The binding site on this response regulatory domain-containing protein from Cohaesibacter posed a mixed chemical problem. Aromatic and aliphatic side chains lay beside basic ones on its helices, with proline-containing loops nearby, so a binder had to cover nonpolar surface while accommodating charge. The binder was a nanobody, numbered sequentially along its chain, as was the target. All structures were computed, and every effect described came from a model's assessment of the interface rather than from measurement.

Target sequence: MTTIEPNFLIVESWYVVALELQYHVERFFGGRCRIVSSNDLDAVLLGEGAFACIICDTGPVQDLPDDFLRAIQVSKIPLVFTTSCDTFLMGVPGFETVPVLGKPYQVHDLVKAITMVMRASSVPPDSSAQQ

Starting nanobody: QVQLQESGGGLVQAGGSLRLSCAASRSISSFLAMNWYRQPPGMQRELVATIVGGGLTDYADSVKGRFTISRDRARNTVYLQMNSLKPEDTGVYYCNAVSAGNANRGVEAYWGQGTQVTVSS

Folding the sequences together gives this model.
């Protein structure tokens, strides 16, 4: 089966920034990104795709709808925040374990953060059954 | 169904080298990332090395400069070359792969059964 459905969701209102992020994510992980502005967020998006990771710009904090943030938490889809706001560099309230990348970030740090959250979202299989 | 099988562990003296292999039952090009972990005796499992689909690698600070992760896509195998081994590197080494999940599930992770590495002083 050929899958062309996006593996990554980018929430970013500055379209040039979103395109640069898409380029790096697709280069290092493959698959496809879906780009959504924070103004166009809809929690239904999370139910329509098989996203391996969400990369979400915090923007001004008031632009992220509470129902979308709650849907992210329920979905358990791996999440990385990006931000230009100094207040969020220490963590986003309610998402204290989620890594936050301050803009400008290095590509290596972006790839590391995405890999880390994808890794952390899983539990090991029963290791006693594998021998 | 994905299976990962580690090999290449053993007993080695400090300063020595080992090369671990992790053979996958499907194309490793389909994974978003592959990782090596280790579990030292009496401790929690810890990340050692990562290689992502595009080839970028990263390492735990304790192994940088001594360990190298690599892959052979034709053989569906990921390797961990371990040089200048120390007794602190002793543990069970696990291979791990991460792929996109089915719709609405994000990621799936697969684990090998592990291979023992023992470094004597």
């Amino acid at each position: 089966m050929t899958t062309i459905e996006p593996n990554f969701l980018i929430v970013e209102s500055w379209y040039v920034v979103a395109l640069e992020l898409q380029y790096h994510v697709e280069r290092f992980f493959g698959g496809r990104c879906r780009i959504v502005s924070s103004n166009d967020l809809d929690a239904v998006l999370l139910g329509e795709g098989a996203f391996a990771c969400i990369i979400c710009d915090t923007g001004p904090v008031q632009d992220l709808p509470d129902d979308f943030l709650r849907a992210i938490q329920v979905s358990k889809i791996p999440l990385v925040f990006t931000t230009s706001c100094d207040t969020f560099l220490m963590g986003v309230p309610g998402f204290e374990t989620v890594p936050v990348l301050g803009k400008p970030y290095q590509v290596h740090d972006l790839v590391k953060a995405i890999t880390m959250v994808m890794r952390a979202s899983s539990v090991p299989p029963d290791s006693s059954a594998q021998q | 169904q994905v299976q990962l099988q580690e090999s290449g562990g053993g007993l080695v003296q400090a300063g020595g080298s080992l090369r671990l292999s992790c053979a996958a039952s499907r194309s490793i090009s389909s994974f978003l990332a592959m990782n090596w972990y280790r579990q030292p005796p009496g401790m929690q499992r810890e990340l050692v090395a990562t290689i992502v689909g595009g080839g970028l690698t990263d390492y735990a600070d304790s192994v940088k400069g001594r360990f190298t992760i690599s892959r052979d896509r034709a053989r569906n195998t990921v390797y961990l070359q371990m040089n200048s081994l120390k007794p602190e590197d002793t543990g069970v080494y696990y291979c791990n792969a991460v792929s996109a999940g089915n719709a609405n599930r994000g990621v799936e992770a697969y684990w090998g059964q592990g291979t023992q590495v023992t470094v004597s002083s």

Each step edited the reference, the best design up to that point, and was compared with it. All edited residues belonged to the binder.

## Step 1: Leu32 and Asp58

Changing leucine 32 to arginine and aspartate 58 to asparagine was computed to be strongly unfavorable, leaving no reliable pose. In CDR1, Leu32 had packed against target Phe8, Phe29 and Met118; in CDR2, Asp58 had formed a salt bridge with target Lys112. Either burying a charge or losing that pairing could have been responsible.

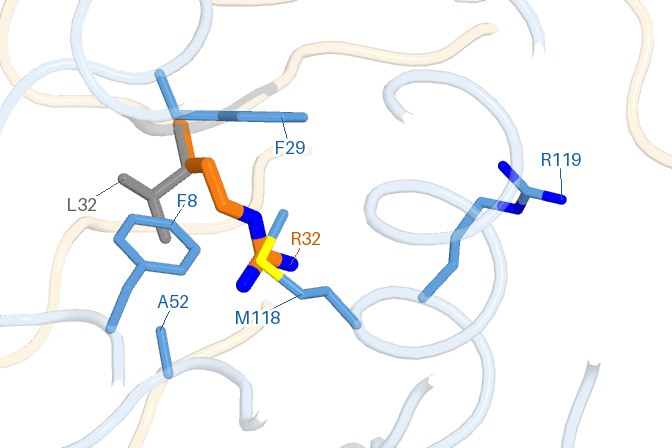
Leucine 32 to arginine, laid onto the reference pose near target Phe8, Phe29 and Met118, with the old side chain gray, the new one orange and target residues blue. Dashes in these pictures mark polar contacts in a single prediction; a bond that most other predictions lack is treated as absent in the text.

## Step 2: Thr50 and Gly101

With threonine 50 to isoleucine in CDR2 and glycine 101 to alanine in CDR3, the nanobody was predicted to bind much more weakly. Thr50 had only grazed target Thr115 and Arg119, and Gly101 target Ala50. Such light contacts did not explain why the model could no longer place the binder.

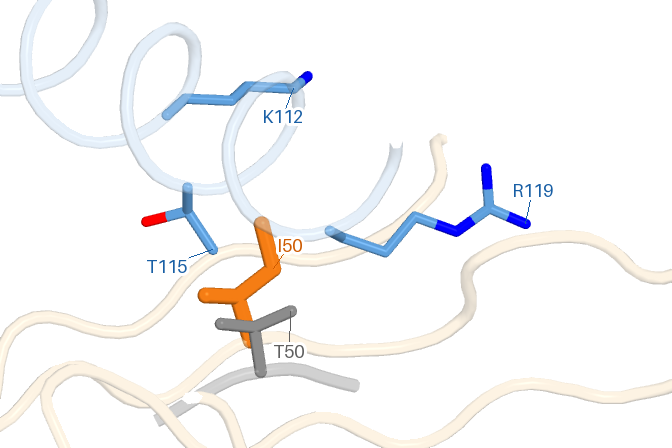
Threonine 50 to isoleucine, with target Lys112, Thr115 and Arg119.

## Step 3: Asn35 and Val107

The pairing of asparagine 35 to serine with valine 107 to tryptophan was computed to be highly unfavorable, and the pose became uncertain. Asn35 in CDR1 had rested against target Arg119, and Val107 in CDR3 against target Ala52, Pro78 and Met118. Serine may have fallen short, or tryptophan may have fitted the patch poorly.

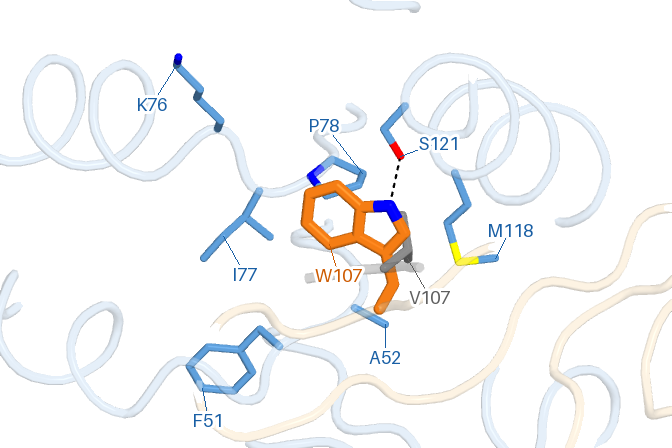
Valine 107 to tryptophan, with target Ala52, Pro78 and Met118.

## Step 4: Asn96

Editing asparagine 96 to serine was computed to be roughly neutral, and the reference was kept. This CDR3 residue lost a marginal contact with target Arg119, which apparently had contributed little.

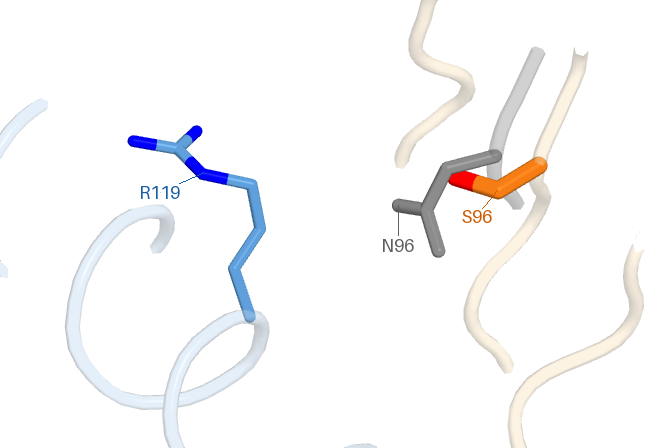
Asparagine 96 to serine, with target Arg119.

## Step 5: Val98 and Gly106

A variant combining valine 98 to glycine and glycine 106 to aspartate, both in CDR3, was predicted to bind far more weakly, without a dependable pose. Val98 had brushed target Met118 and Arg119, and Gly106 target Ala50, Phe51 and Ala52. Altered loop flexibility and a new charge beside nonpolar residues were both possible causes.

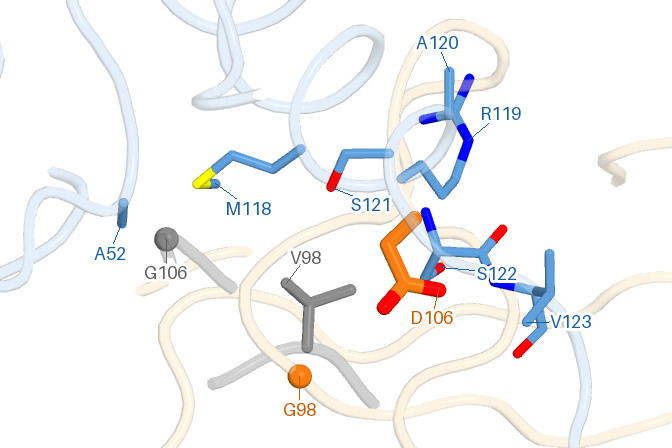
Glycine 106 to aspartate and valine 98 to glycine, laid onto the reference pose near target Ala52, Met118 and Arg119.

## Step 6: Thr57 and Asp58

The CDR2 edits threonine 57 to arginine and aspartate 58 to lysine were together computed to be strongly unfavorable. Thr57 had scarcely reached target His108, while Asp58 had paired with target Lys112. Replacing that attraction with positive charges plausibly cost the binder its defined pose, although neither edit was tested alone.

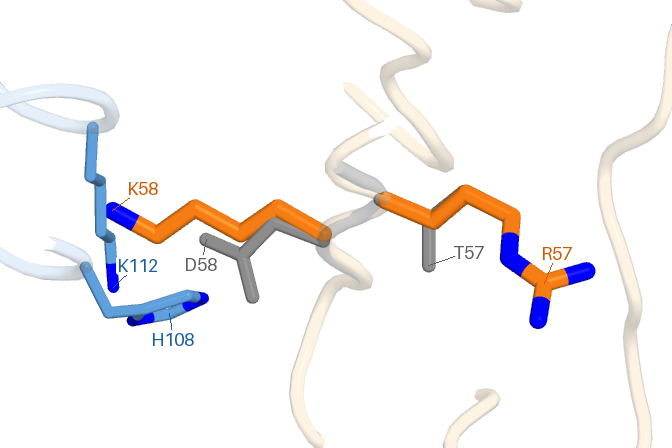
Aspartate 58 to lysine and threonine 57 to arginine, laid onto the reference pose near target His108 and Lys112.

## Step 7: Asn102

After the edit of asparagine 102 to valine, predicted binding was essentially unchanged, so it was not adopted. A faint contact with target Ala50 disappeared, suggesting that this CDR3 position was peripheral.

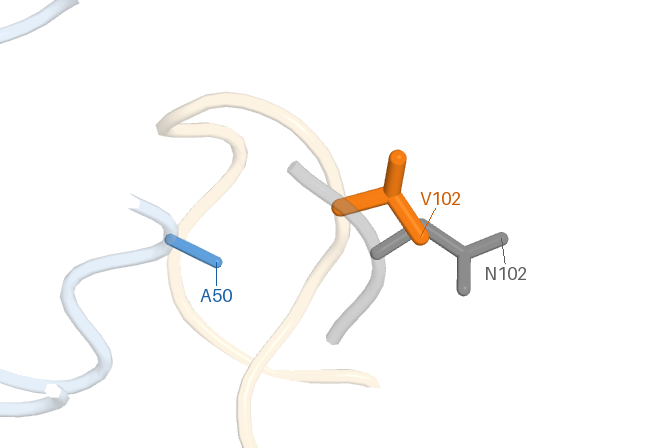
Asparagine 102 to valine, with target Ala50.

## Step 8: Leu56 and Asn104

Combining leucine 56 to glycine with asparagine 104 to arginine was computed to be very unfavorable, and no clear pose emerged. Leu56 in CDR2 had covered target Phe28 and His108, whereas Asn104 in CDR3 had no consistent partner. Removal of the leucine side chain was the likelier cause, though unproven.

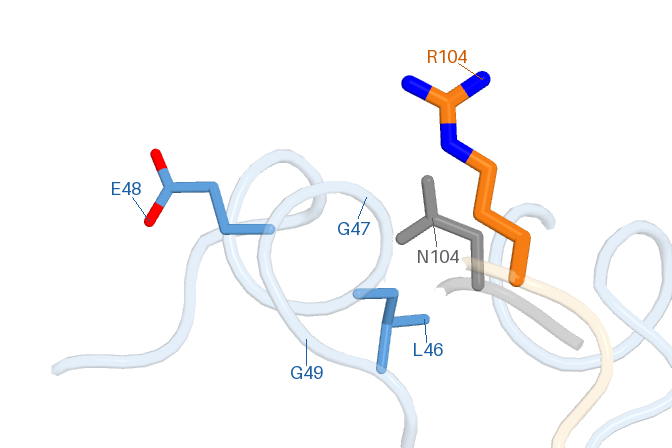
Asparagine 104 to arginine, with target Leu46, Gly47, Glu48 and Gly49.

## Step 9: Asn35 and Val107

With asparagine 35 to glutamine and valine 107 to threonine, the design was predicted to bind much more weakly and could not be placed reliably. One edit lengthened the amide beside target Arg119; the other brought a hydroxyl to the nonpolar patch of target Ala52, Pro78 and Met118.

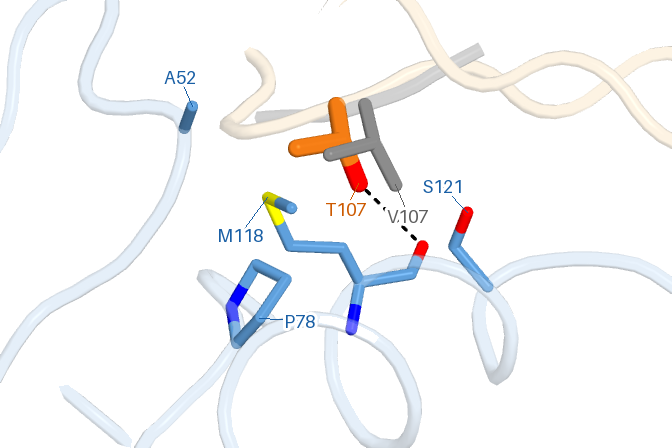
Valine 107 to threonine, with target Ala52, Pro78, Met118 and Ser121.

## Step 10: Val107

On its own, valine 107 to threonine was computed to be unfavorable, again with an uncertain pose. Threonine nearly matches valine in shape, so polarity against target Ala52, Pro78 and Met118 probably explained the loss. The larger penalty in step 9 suggested that Gln35 had added a cost.

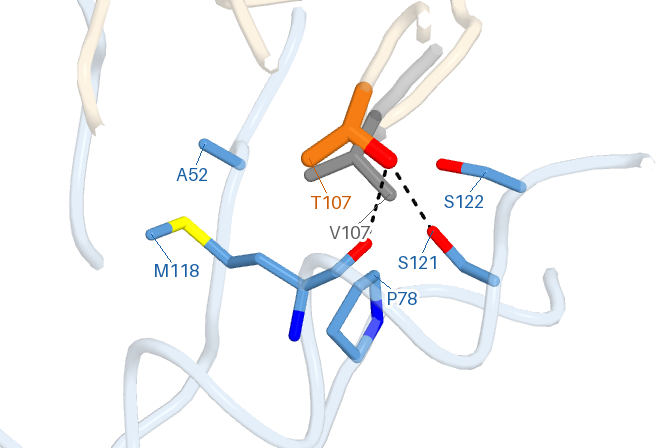
Valine 107 to threonine as a single edit, with target Ala52, Pro78 and Met118.

## Step 11: Leu56 and Gly101

Changing leucine 56 to phenylalanine and glycine 101 to phenylalanine gave a design predicted to bind far more weakly, with no settled pose. Rings replaced the leucine lying on target Phe28 and His108 and the glycine near target Ala50. Crowding at either site was possible.

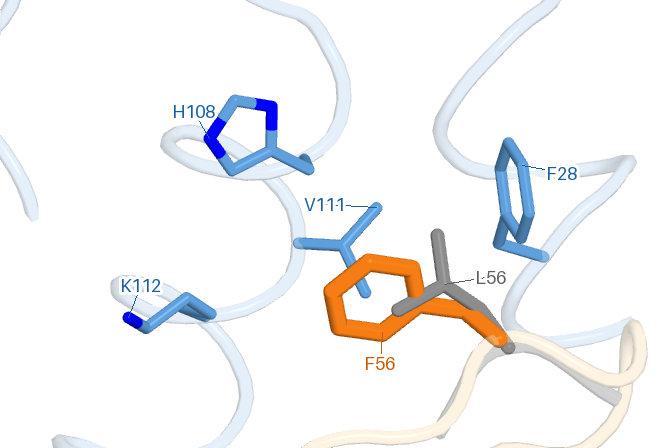
Leucine 56 to phenylalanine, with target Phe28, His108, Val111 and Lys112.

## Step 12: Gly106

Alone, glycine 106 to aspartate was computed to be strongly unfavorable, enough to account for step 5. The model again found no reliable pose. A carboxylate, costly to strip of water, may have been poorly suited to target Ala50, Phe51 and Ala52, which the glycine had skirted.

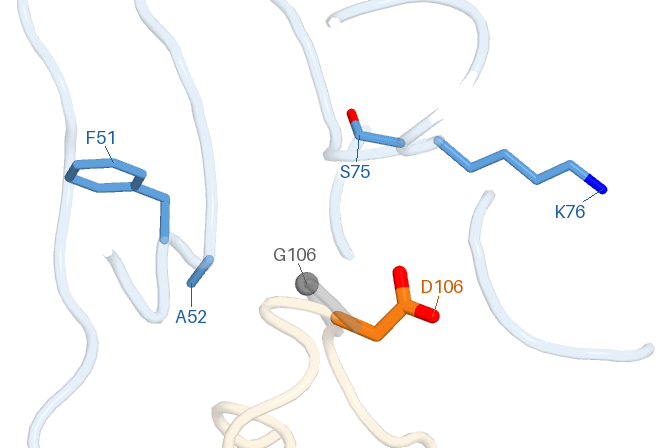
Glycine 106 to aspartate, with target Phe51, Ala52, Ser75 and Lys76.

## Step 13: Leu32

The single edit leucine 32 to glutamate was predicted to weaken binding greatly. Packing on target Phe8, Phe29 and Met118 gave way to an undefined pose. Together with step 1, this was consistent with a hydrophobic patch that disfavored either charge. The starting design was still the reference.

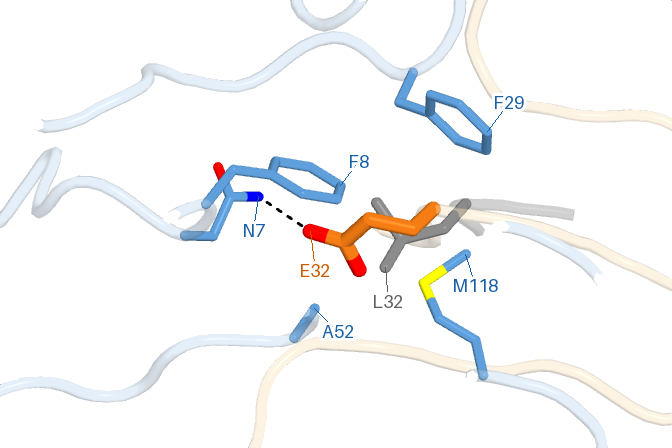
Leucine 32 to glutamate, with target Phe8, Phe29 and Met118.

## Step 14: Gly106 and Glu108

A design carrying glycine 106 to asparagine and glutamate 108 to isoleucine was predicted to bind much more tightly and became the reference. Asn106 packed on target Phe51 and hydrogen-bonded to its backbone. Unlike aspartate, the similarly sized asparagine is neutral and can donate a side-chain hydrogen bond, which may have suited this loop. Ile108, also in CDR3, lay against target Pro125, whereas the glutamate had made no lasting contact.

The pose shifted as well. Binder Arg105 gained packing on target Val123 and Asp126 and a hydrogen bond to the backbone of target Pro124, while binder Asn35 lost its packing on target Arg119. The gain could not be assigned to either edit alone.

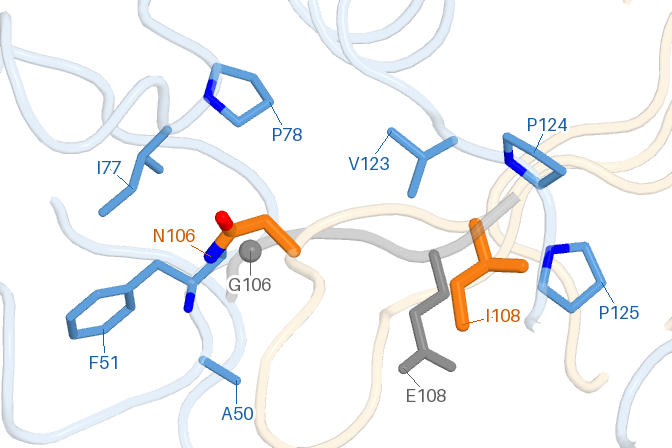
Glycine 106 to asparagine and glutamate 108 to isoleucine, with target Phe51, Val123, Pro124 and Pro125.

## Step 15: Gly53

Editing glycine 53 to lysine in CDR2 was computed to be favorable, and this design became the reference. Gly53 had made a backbone hydrogen bond with target Phe28; Lys53 instead packed on target Phe29, probably through its aliphatic stem. Target Arg119 also exchanged a hydrogen bond with binder Thr50 for one with binder Asn35, so the benefit may not have been purely local.

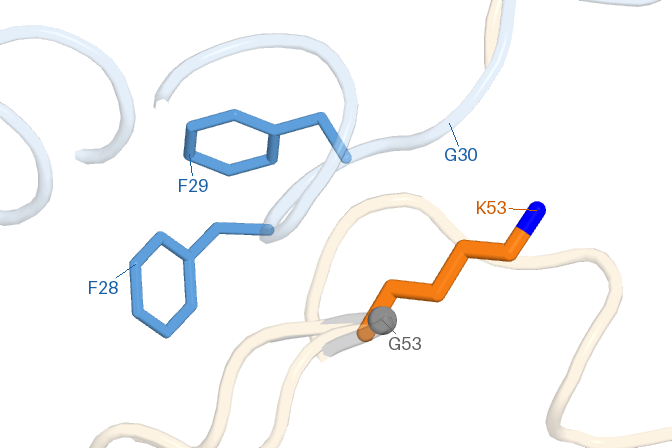
Glycine 53 to lysine, with target Phe28, Phe29 and Gly30.

## Step 16: Ser30 and Thr50

Together, serine 30 to aspartate and threonine 50 to lysine were computed to be highly unfavorable, leaving the pose unresolved. Ser30 in CDR1 had just reached target Thr3, and Thr50 target Thr115 and Arg119. Lysine might have been repelled by the arginine, but the isoleucine in step 2 also raised the possibility of limited space. Neither Thr50 edit was isolated.

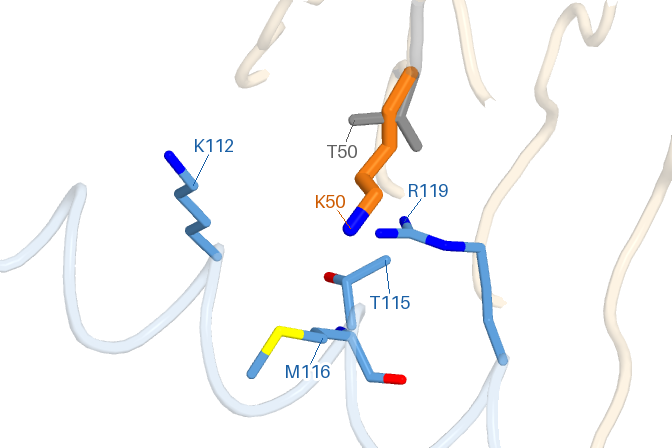
Threonine 50 to lysine, laid onto the reference pose near target Lys112, Thr115 and Arg119.

## Step 17: Ala100

With alanine 100 to glycine in CDR3, the nanobody was predicted to bind more weakly, and the edit was dropped. Packing on target Ile4 and Pro6 vanished with the methyl group. Binder Asp58 left target His108, binder Arg105 lost its hydrogen bond to target Pro124, and target Arg119 switched from binder Asn35 back to Thr50. The alanine may therefore have steadied the wider interface.

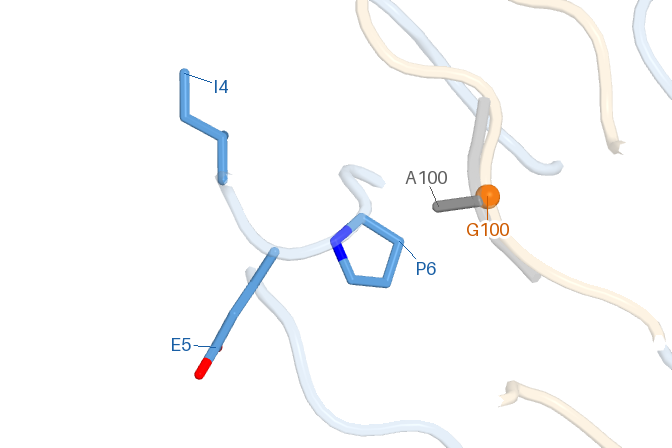
Alanine 100 to glycine, with target Ile4, Glu5 and Pro6.

## The resulting design

The best design came from step 15 and carried glycine 53 to lysine, glycine 106 to asparagine and glutamate 108 to isoleucine. It was predicted to bind much more tightly than the start, with a confidently modelled interface.

Final nanobody: QVQLQESGGGLVQAGGSLRLSCAASRSISSFLAMNWYRQPPGMQRELVATIVKGGLTDYADSVKGRFTISRDRARNTVYLQMNSLKPEDTGVYYCNAVSAGNANRNVIAYWGQGTQVTVSS

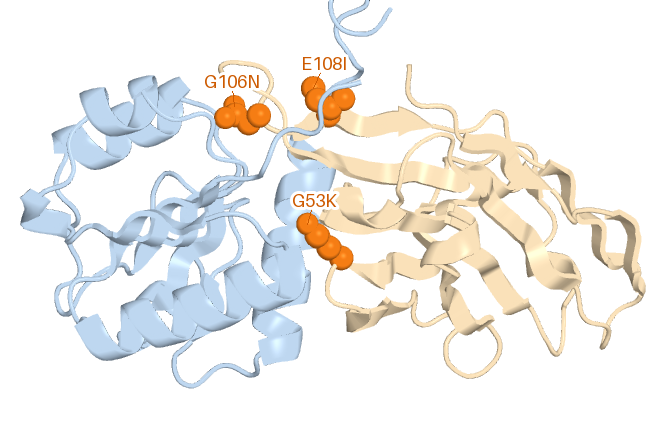
The final complex, with the target pale blue, the binder pale orange and side chains differing from the start as orange spheres.

## What the predictions favored

The predictions favored nonpolar side chains on the target's hydrophobic patches. Binder Leu32 lay on target Pro6, Phe29 and Met118, Val107 on target Ala52 and Met118, and Ala100 on target Ile4 and Pro6; single edits supported all three. Binder Val52, Leu56 and the beneficial Lys53 covered the surface around target Phe28 and Phe29.

Polar groups were favored where they had partners: binder Asp58 with target Lys112, Asn35 with target Arg119, and Asn106 with the backbone of target Phe51. CDR3 also followed the target's C-terminal tail, where binder Val107 and Ala109 made backbone hydrogen bonds with target Val123, and Ile108 and Tyr110 packed on target Pro125.

The clearest things to avoid in the binder were glutamate at 32, aspartate at 106, threonine at 107 and glycine at 100. Replacing Asn35, Thr50, Leu56 or Asp58 was disfavored only in paired edits, so those cautions were less certain.